Interviewer: The target is a tetratricopeptide repeat protein from Streptomycetaceae, possibly just one domain of it, and the binder is a 77-residue minibinder.

Target sequence: MLGPNHPATLNSRSGLARWRGEAGDAAGAATAFAELLPDMVRVLGPDHPRTLTTRHRLAVWQGEAGEAAGAAGALTGLLPDMVRVLGPGHPDTLTARRDLAYWRQRSDGDA

Starting design: PHITEEEFERKMAEFHERAKKIVKKMRKVKKELSKAIEEGKSEEEVLKLKREIQRLKEEFAKLLAEEEKVRKILDSQ

Predicted starting complex, target first:
């Protein structure tokens, strides 16, 4: 049964949101991921790996849109959940840790 | 209007492939622009590359509008 929260719809929205950011519209990508996240939480749950990935991508695009402190804050909150669910050595967890360091540095420079 | 799950997934895959092609071409043209500026190419050559980037952005905006229409059909059924 198709509906706005069907898993296939969620994957499609996520993919297009990513390409939107890659096309140079970081603010638009962040908006698209922010709209997607509550639906991911409702359908898959807050601890589902795809929900965590969506939080990660939202934070990155918020940072790319000029909100470095917001991105750093979001990643700070996300990282413990990724460690718990995926493990500290999981490639996605390592990438999120690297991105946190990146956005923290930019946040300090914006101060 | 009505759309099946199979038809929706096929259209979304087509949008994804179109978006991918546009972004790849945009990356290539942006790289060419950076190189042209570094090498001191003429203002006309630089402007031509900037116009191509703008055209690709407009093409991507049309893709987003088309996708939104398809998604709204799904949401309405």
């Amino acid at each position: 049964m198709l509906g706005p929260n069907h898993p296939a719809t969620l994957n499609s929205r996520s993919g297009l949101a990513r390409w939107r950011g890659e096309a140079g519209d970081a603010a638009g990508a962040a908006t698209a991921f922010a709209e997607l996240l509550p639906d991911m939480v409702r359908v898959l749950g807050p601890d589902h790996p795809r929900t965590l990935t969506t939080r990660h991508r939202l934070a990155v695009w918020q940072g790319e849109a000029g909100e470095a402190a917001g991105a750093a804050g979001a990643l700070t909150g996300l990282l413990p959940d990724m460690v718990r669910v995926l493990g500290p050595g999981h490639p996605d967890t390592l990438t999120a840790r690297r991105d946190l360091a990146y956005w923290r540095q930019r946040s300090d420079g914006d101060a | 209007p009505h759309i099946t799950e199979e038809e929706f997934e096929r259209k979304m895959a087509e949008f994804h492939e179109r978006a991918k092609k546009i972004v790849k071409k945009m990356r290539k043209v942006k790289k060419e622009l950076s190189k042209a500026i570094e090498e001191g190419k003429s203002e006309e050559e630089v402007l031509k590359l900037k116009r191509e980037i703008q055209r690709l952005k407009e093409e991507f905006a049309k893709l987003l509008a088309e996708e939104e229409k398809v998604r709204k059909i799904l949401d309405s059924q």

How does the binder sit?

Designer: All the structures and binding changes here are computed predictions, not measurements. Two binder helices lie against the target's N-terminal region. From the first, His16, Ala19, Lys20 and Val23 gather around target Trp19, Met26 meets target Ala23, and Arg27 forms a salt bridge with target Glu22. From the second, Phe60 covers target Trp19, Arg20 and Ala23, while Leu64 and Glu67 meet target Leu16. At the other end, binder Glu5, Phe8 and Leu74 reach target Leu2.

Interviewer: What happens with the binder substitutions K20F and F60M?

Designer: The mutant is predicted to bind more weakly. Both original side chains lie against target Trp19, and the new ones cannot be placed reliably. Methionine may be a poor replacement for a flat ring, but either substitution could be responsible.

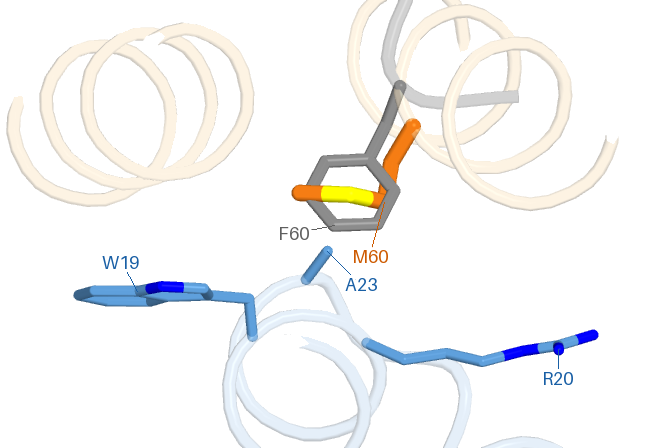
F60M beside target Trp19, Arg20 and Ala23, with the old side chain gray, the new one orange and target residues blue. Throughout, dashed lines are the polar contacts of just the one model drawn; the text counts only contacts that most of the models share.

Interviewer: And K20M with F60I?

Designer: That is predicted to destabilize the complex severely, and no dependable binding arrangement emerges. Isoleucine branches close to the backbone and may not span the patch Phe60 covers, while methionine removes the charge at position 20. Their effects cannot be separated.

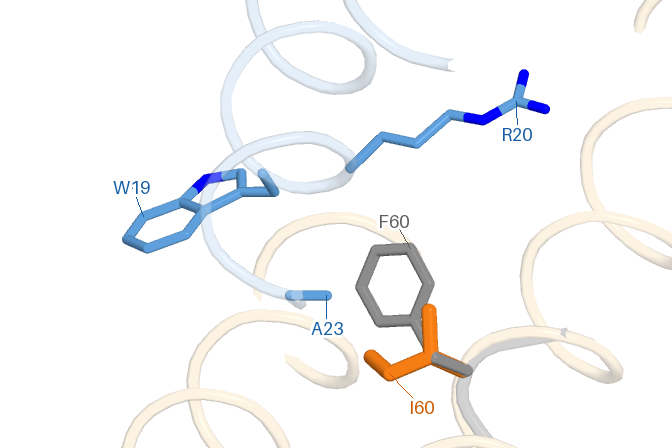
F60I laid onto the earlier design's pose, with target Trp19, Arg20 and Ala23.

Interviewer: What about V23I and R27E, on the first helix?

Designer: This mutant is far less likely to bind, by the model. Its placement is uncertain, but glutamate would put a negative charge where Arg27 pairs with the negative target Glu22. Isoleucine also adds bulk where Val23 fits among target Trp19, Glu22 and Ala23.

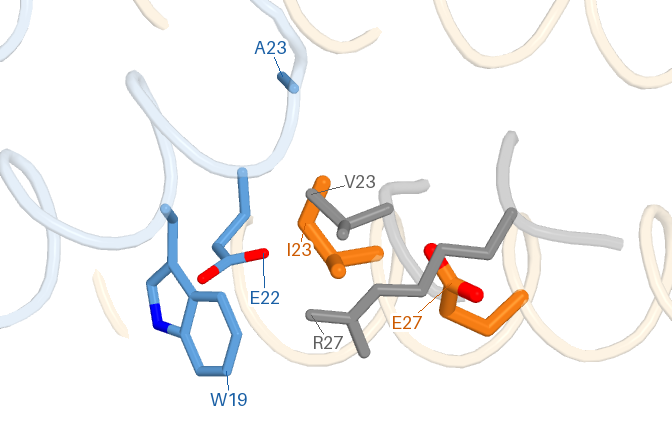
V23I and R27E with target Trp19, Glu22 and Ala23.

Interviewer: How does A19I fare alone?

Designer: It is predicted to be damaging. Binder Ala19 rests its methyl group against target Trp19, and with isoleucine the model cannot settle on a pose. I infer that there is little room for a larger side chain.

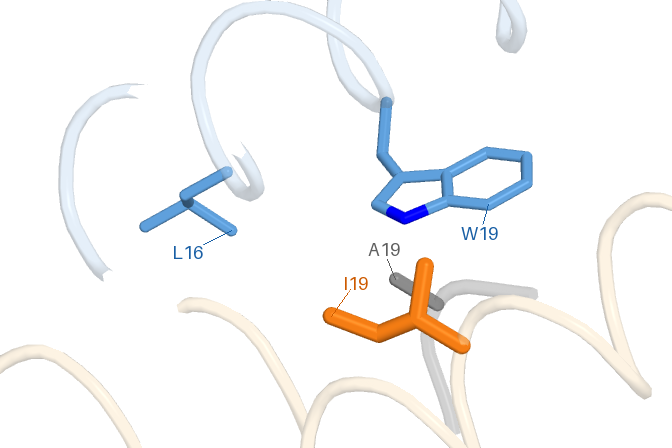
A19I with target Leu16 and Trp19.

Interviewer: And F60L by itself?

Designer: It is expected to reduce affinity, and the pose becomes unreliable. Leucine is still hydrophobic, so greasiness alone seems insufficient. The broad ring of Phe60 probably covers target Trp19, Ala23 and the hydrocarbon stem of Arg20 better than a nonaromatic side chain does.

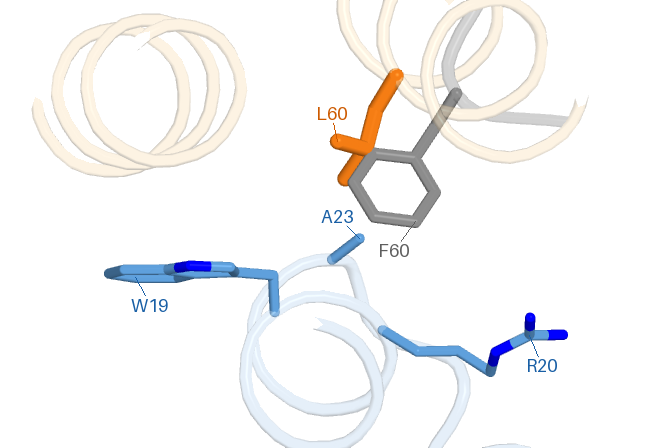
F60L with target Trp19, Arg20 and Ala23.

Interviewer: What do M12F and V23L do?

Designer: Together they are predicted to destabilize the complex. Binder Met12 lies against target Ser12, and Val23 beside target Trp19. Both substitutions add bulk and might hold the helix away, though there is no trustworthy pose to confirm that.

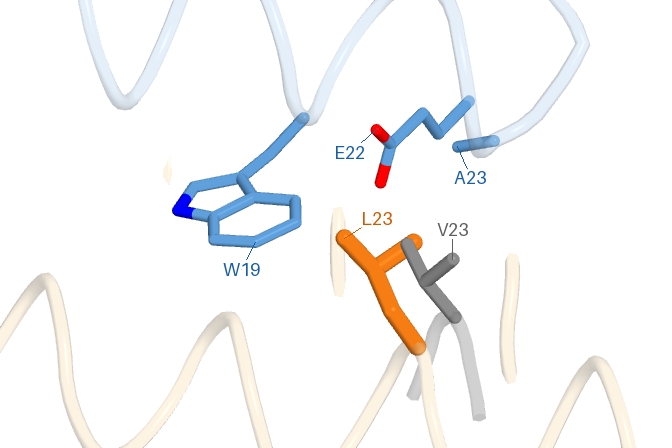
V23L with target Trp19, Glu22 and Ala23.

Interviewer: Suppose R27Y accompanies F60L.

Designer: The model rates that mutant less likely to bind than the working design, which is still the starting one. Its geometry is unresolved. Tyrosine cannot form the salt bridge to target Glu22, but F60L is unfavorable alone, so the tyrosine's share is unclear.

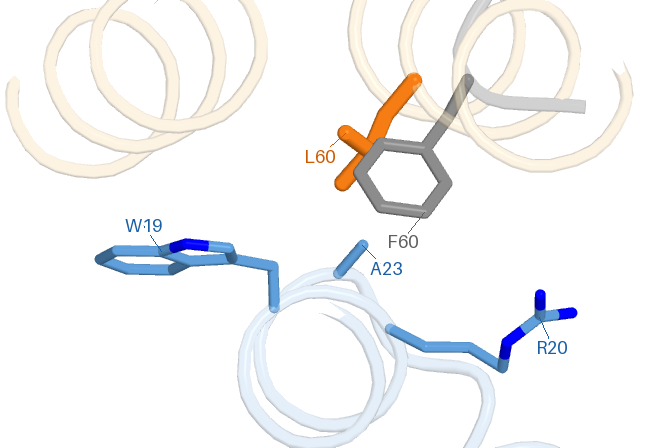
F60L, from the mutant also carrying R27Y, with target Trp19, Arg20 and Ala23.

Interviewer: What about L63K, on the second helix?

Designer: Weaker binding is predicted. Binder Leu63 only grazes target Leu16, and lysine makes no lasting target contact, although binder Phe8 gains one with target Ala8. These small changes hardly explain the result. A charge may be unwelcome beside the hydrophobic patch, or Leu63 may support the binder's own fold.

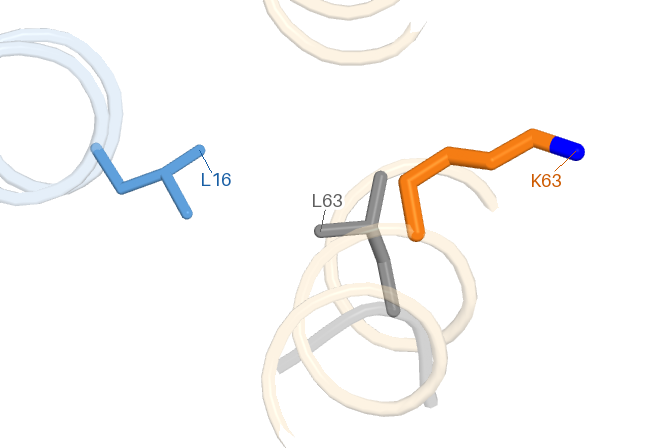
L63K with target Leu16.

Interviewer: And V23R with R27K?

Designer: The pair is predicted to be highly damaging, leaving no credible pose. Lysine keeps the positive charge facing target Glu22, though with shorter reach. Arginine puts a long, charged chain into valine's compact site, which makes it my likelier suspect, but neither is isolated.

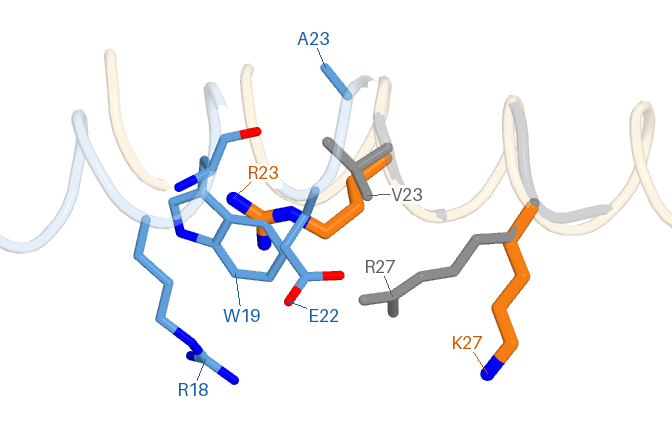
V23R and R27K laid onto the earlier design's pose, with target Arg18, Trp19, Glu22 and Ala23.

Interviewer: What comes of E5D and L64V?

Designer: They are predicted to be tolerated, with essentially no change, and the working design stays. Both shorten a side chain. Binder Asp5 keeps target Leu2 but loses the hydrogen bond to His6, while Val64 keeps target Arg20 but loses Leu16. Binder Arg71 also nears the like-charged target Arg13. Apparently the interface can absorb these changes.

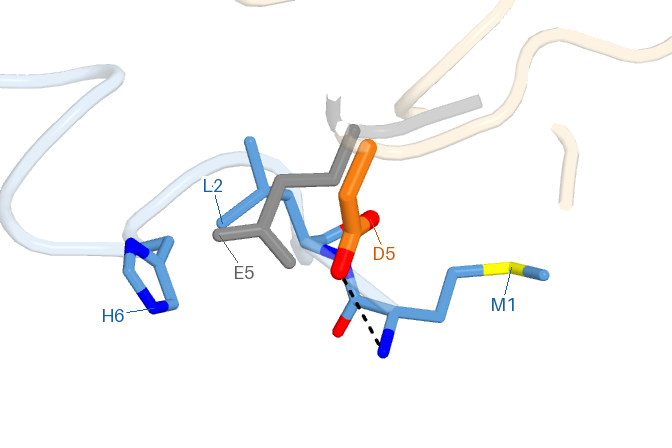
E5D with target Met1, Leu2 and His6.

Interviewer: How about L74M?

Designer: It is expected to enhance affinity greatly, and this mutant becomes the working design. Where Leu74 meets target Leu2, Met74 meets Pro4 in the same loop. Binder Glu9 now touches and hydrogen-bonds to target His6. Some packing is lost, by binder Glu5 on target Leu2, Met12 on Ser12 and His16 on Trp19. Flexible, unbranched methionine may let this end settle better, though the contacts do not fully explain so large a gain.

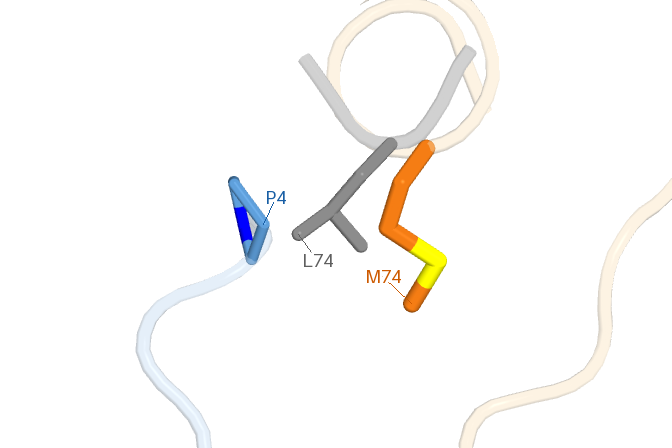
L74M with target Pro4, the old binder laid onto the new pose.

Interviewer: What do E5Q and H16E do on that background?

Designer: The mutant is predicted to bind more tightly, so both carry forward. Binder Glu5 only brushes target His6, whereas Gln5 lies against Leu2 and hydrogen-bonds to the backbone of Gly3, which its amide suits. Binder Glu16 keeps histidine's contact with target Gly15, but not the Ser12 contact or the hydrogen bond to Trp19. Binder Glu9 also loses its bond to target His6. Either substitution could supply the gain.

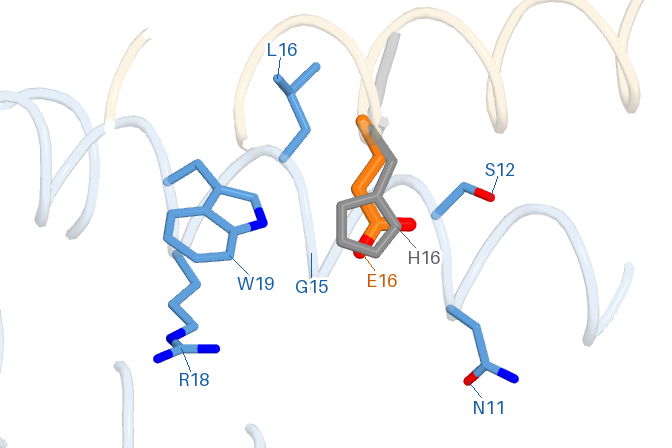
H16E with target Asn11, Ser12, Gly15, Leu16, Arg18 and Trp19.

Interviewer: And A19G with K21E?

Designer: That pair is predicted to be advantageous and joins the working design. Gly19 makes only glancing contact with target Trp19, and position 21 has no persistent target contact before or after. Binder Glu16, however, now meets target Ser12 and Trp19 and hydrogen-bonds to the tryptophan, while binder Met12 leaves target Arg13. Removing the methyl may let the helix sit closer, despite glycine's usual cost to helices. The charge reversal could also contribute.

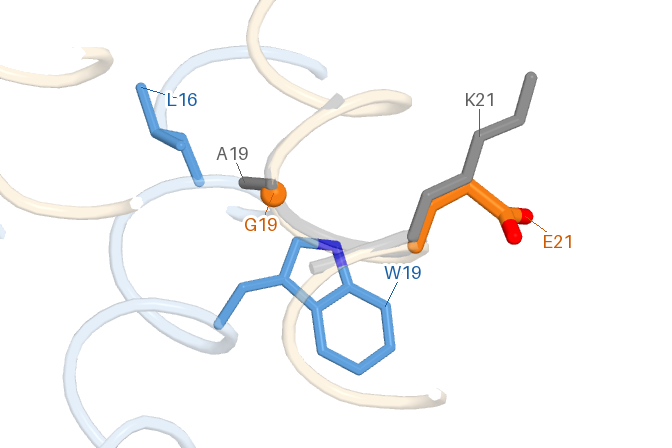
A19G and K21E, with target Leu16 and Trp19.

Interviewer: What follows from E16L and R71S?

Designer: They are expected to reduce affinity. Binder Leu16 retains only target Gly15, losing Ser12 and Trp19, and its side chain cannot accept a hydrogen bond from the indole. Binder Phe60 also loses target Leu16. Position 71 has no stable target contact either way, so I suspect the leucine, without proof.

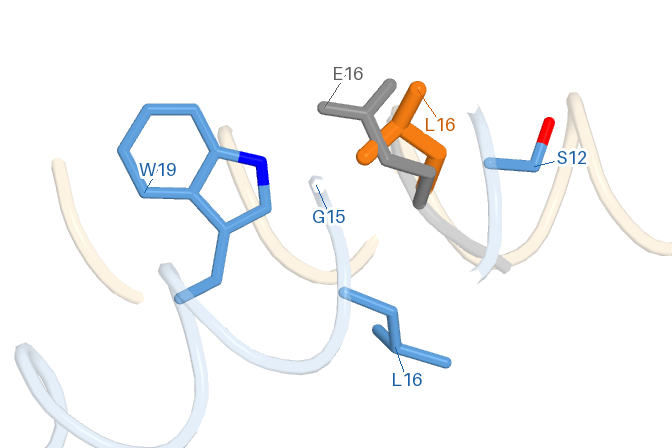
E16L with target Ser12, Gly15, Leu16 and Trp19.

Interviewer: What does F8A do?

Designer: It is predicted to be tolerated, about level with the working design, and is not kept. Binder Phe8 rests on target Pro4 and Thr9, while alanine scarcely reaches Thr9. Binder Gln5 gains a hydrogen bond to target His6, and Glu16 loses Ser12 and Trp19, hydrogen bond included. So neither this ring nor that Trp19 bond seems indispensable.

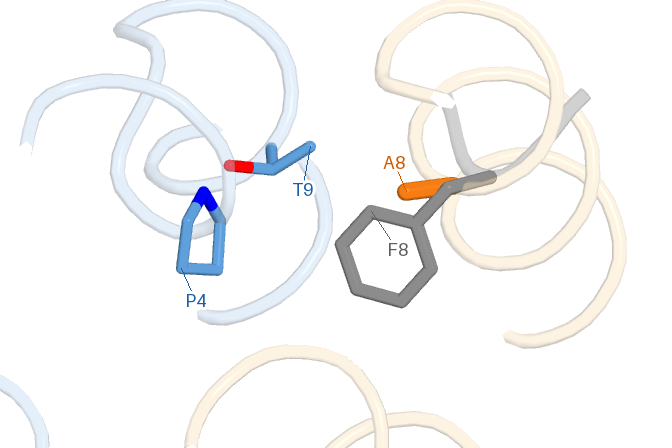
F8A with target Pro4 and Thr9.

Interviewer: And G19Y?

Designer: It is predicted to destabilize the complex strongly. Tyrosine presses against target Leu16 and Trp19, far more than glycine does, but the binder shifts. Binder Met12 gains target Ser12 and Arg71 gains Arg13, while Phe8 loses Pro4 and Glu16 loses Ser12 and Gly15. As with isoleucine here, the bulk probably prevents a close approach.

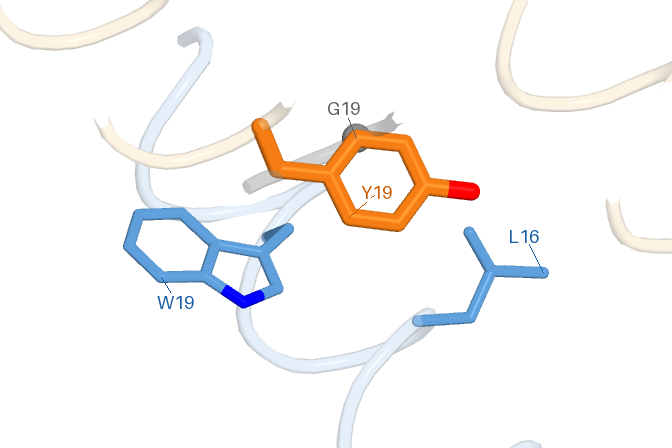
G19Y with target Leu16 and Trp19.

Interviewer: Which design comes out best overall?

Designer: The one carrying E5Q, H16E, A19G, K21E and L74M. It is predicted to bind far more tightly than the start, with a confidently modelled interface.

Final design: PHITQEEFERKMAEFEERGKEIVKKMRKVKKELSKAIEEGKSEEEVLKLKREIQRLKEEFAKLLAEEEKVRKIMDSQ

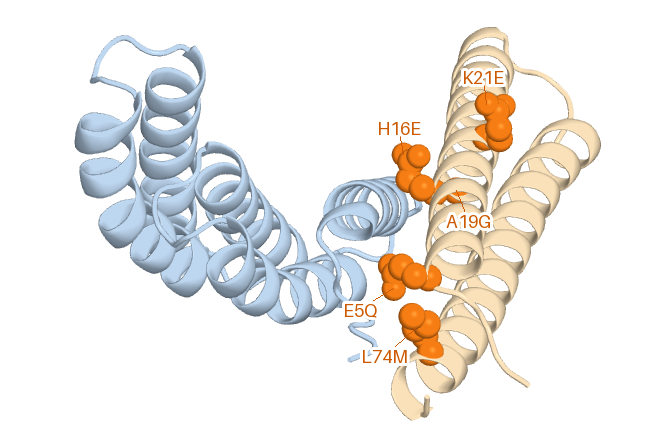
The whole final complex, with the target pale blue, the binder pale orange and side chains that differ from the start as orange spheres.

Interviewer: What does this target want from a binder?

Designer: The predictions favor a close fit around target Trp19 and its helical neighbors Leu16, Arg20 and Ala23. On the binder, that means an aromatic Phe60, flanked by Leu64 and Glu67, with Lys20, a compact Val23 and Met26 on the other helix. Position 19 favors a very small residue, position 16 a polar one such as glutamate, and position 27 arginine facing target Glu22, despite the nearby like-charged Arg18. The evidence for positions 16, 20, 23 and 27 comes only from paired substitutions.

Near the target's N-terminal loop, Met74 gives the clearest predicted gain, although it is not among the final model's main contacts. Phe8 touches target Pro4 and Thr9 but appears replaceable. The predictions argue against bulk at binder position 19, lysine at 63 and a nonaromatic replacement at 60 and, less certainly, against enlarging Val23 or reversing the charge of Arg27.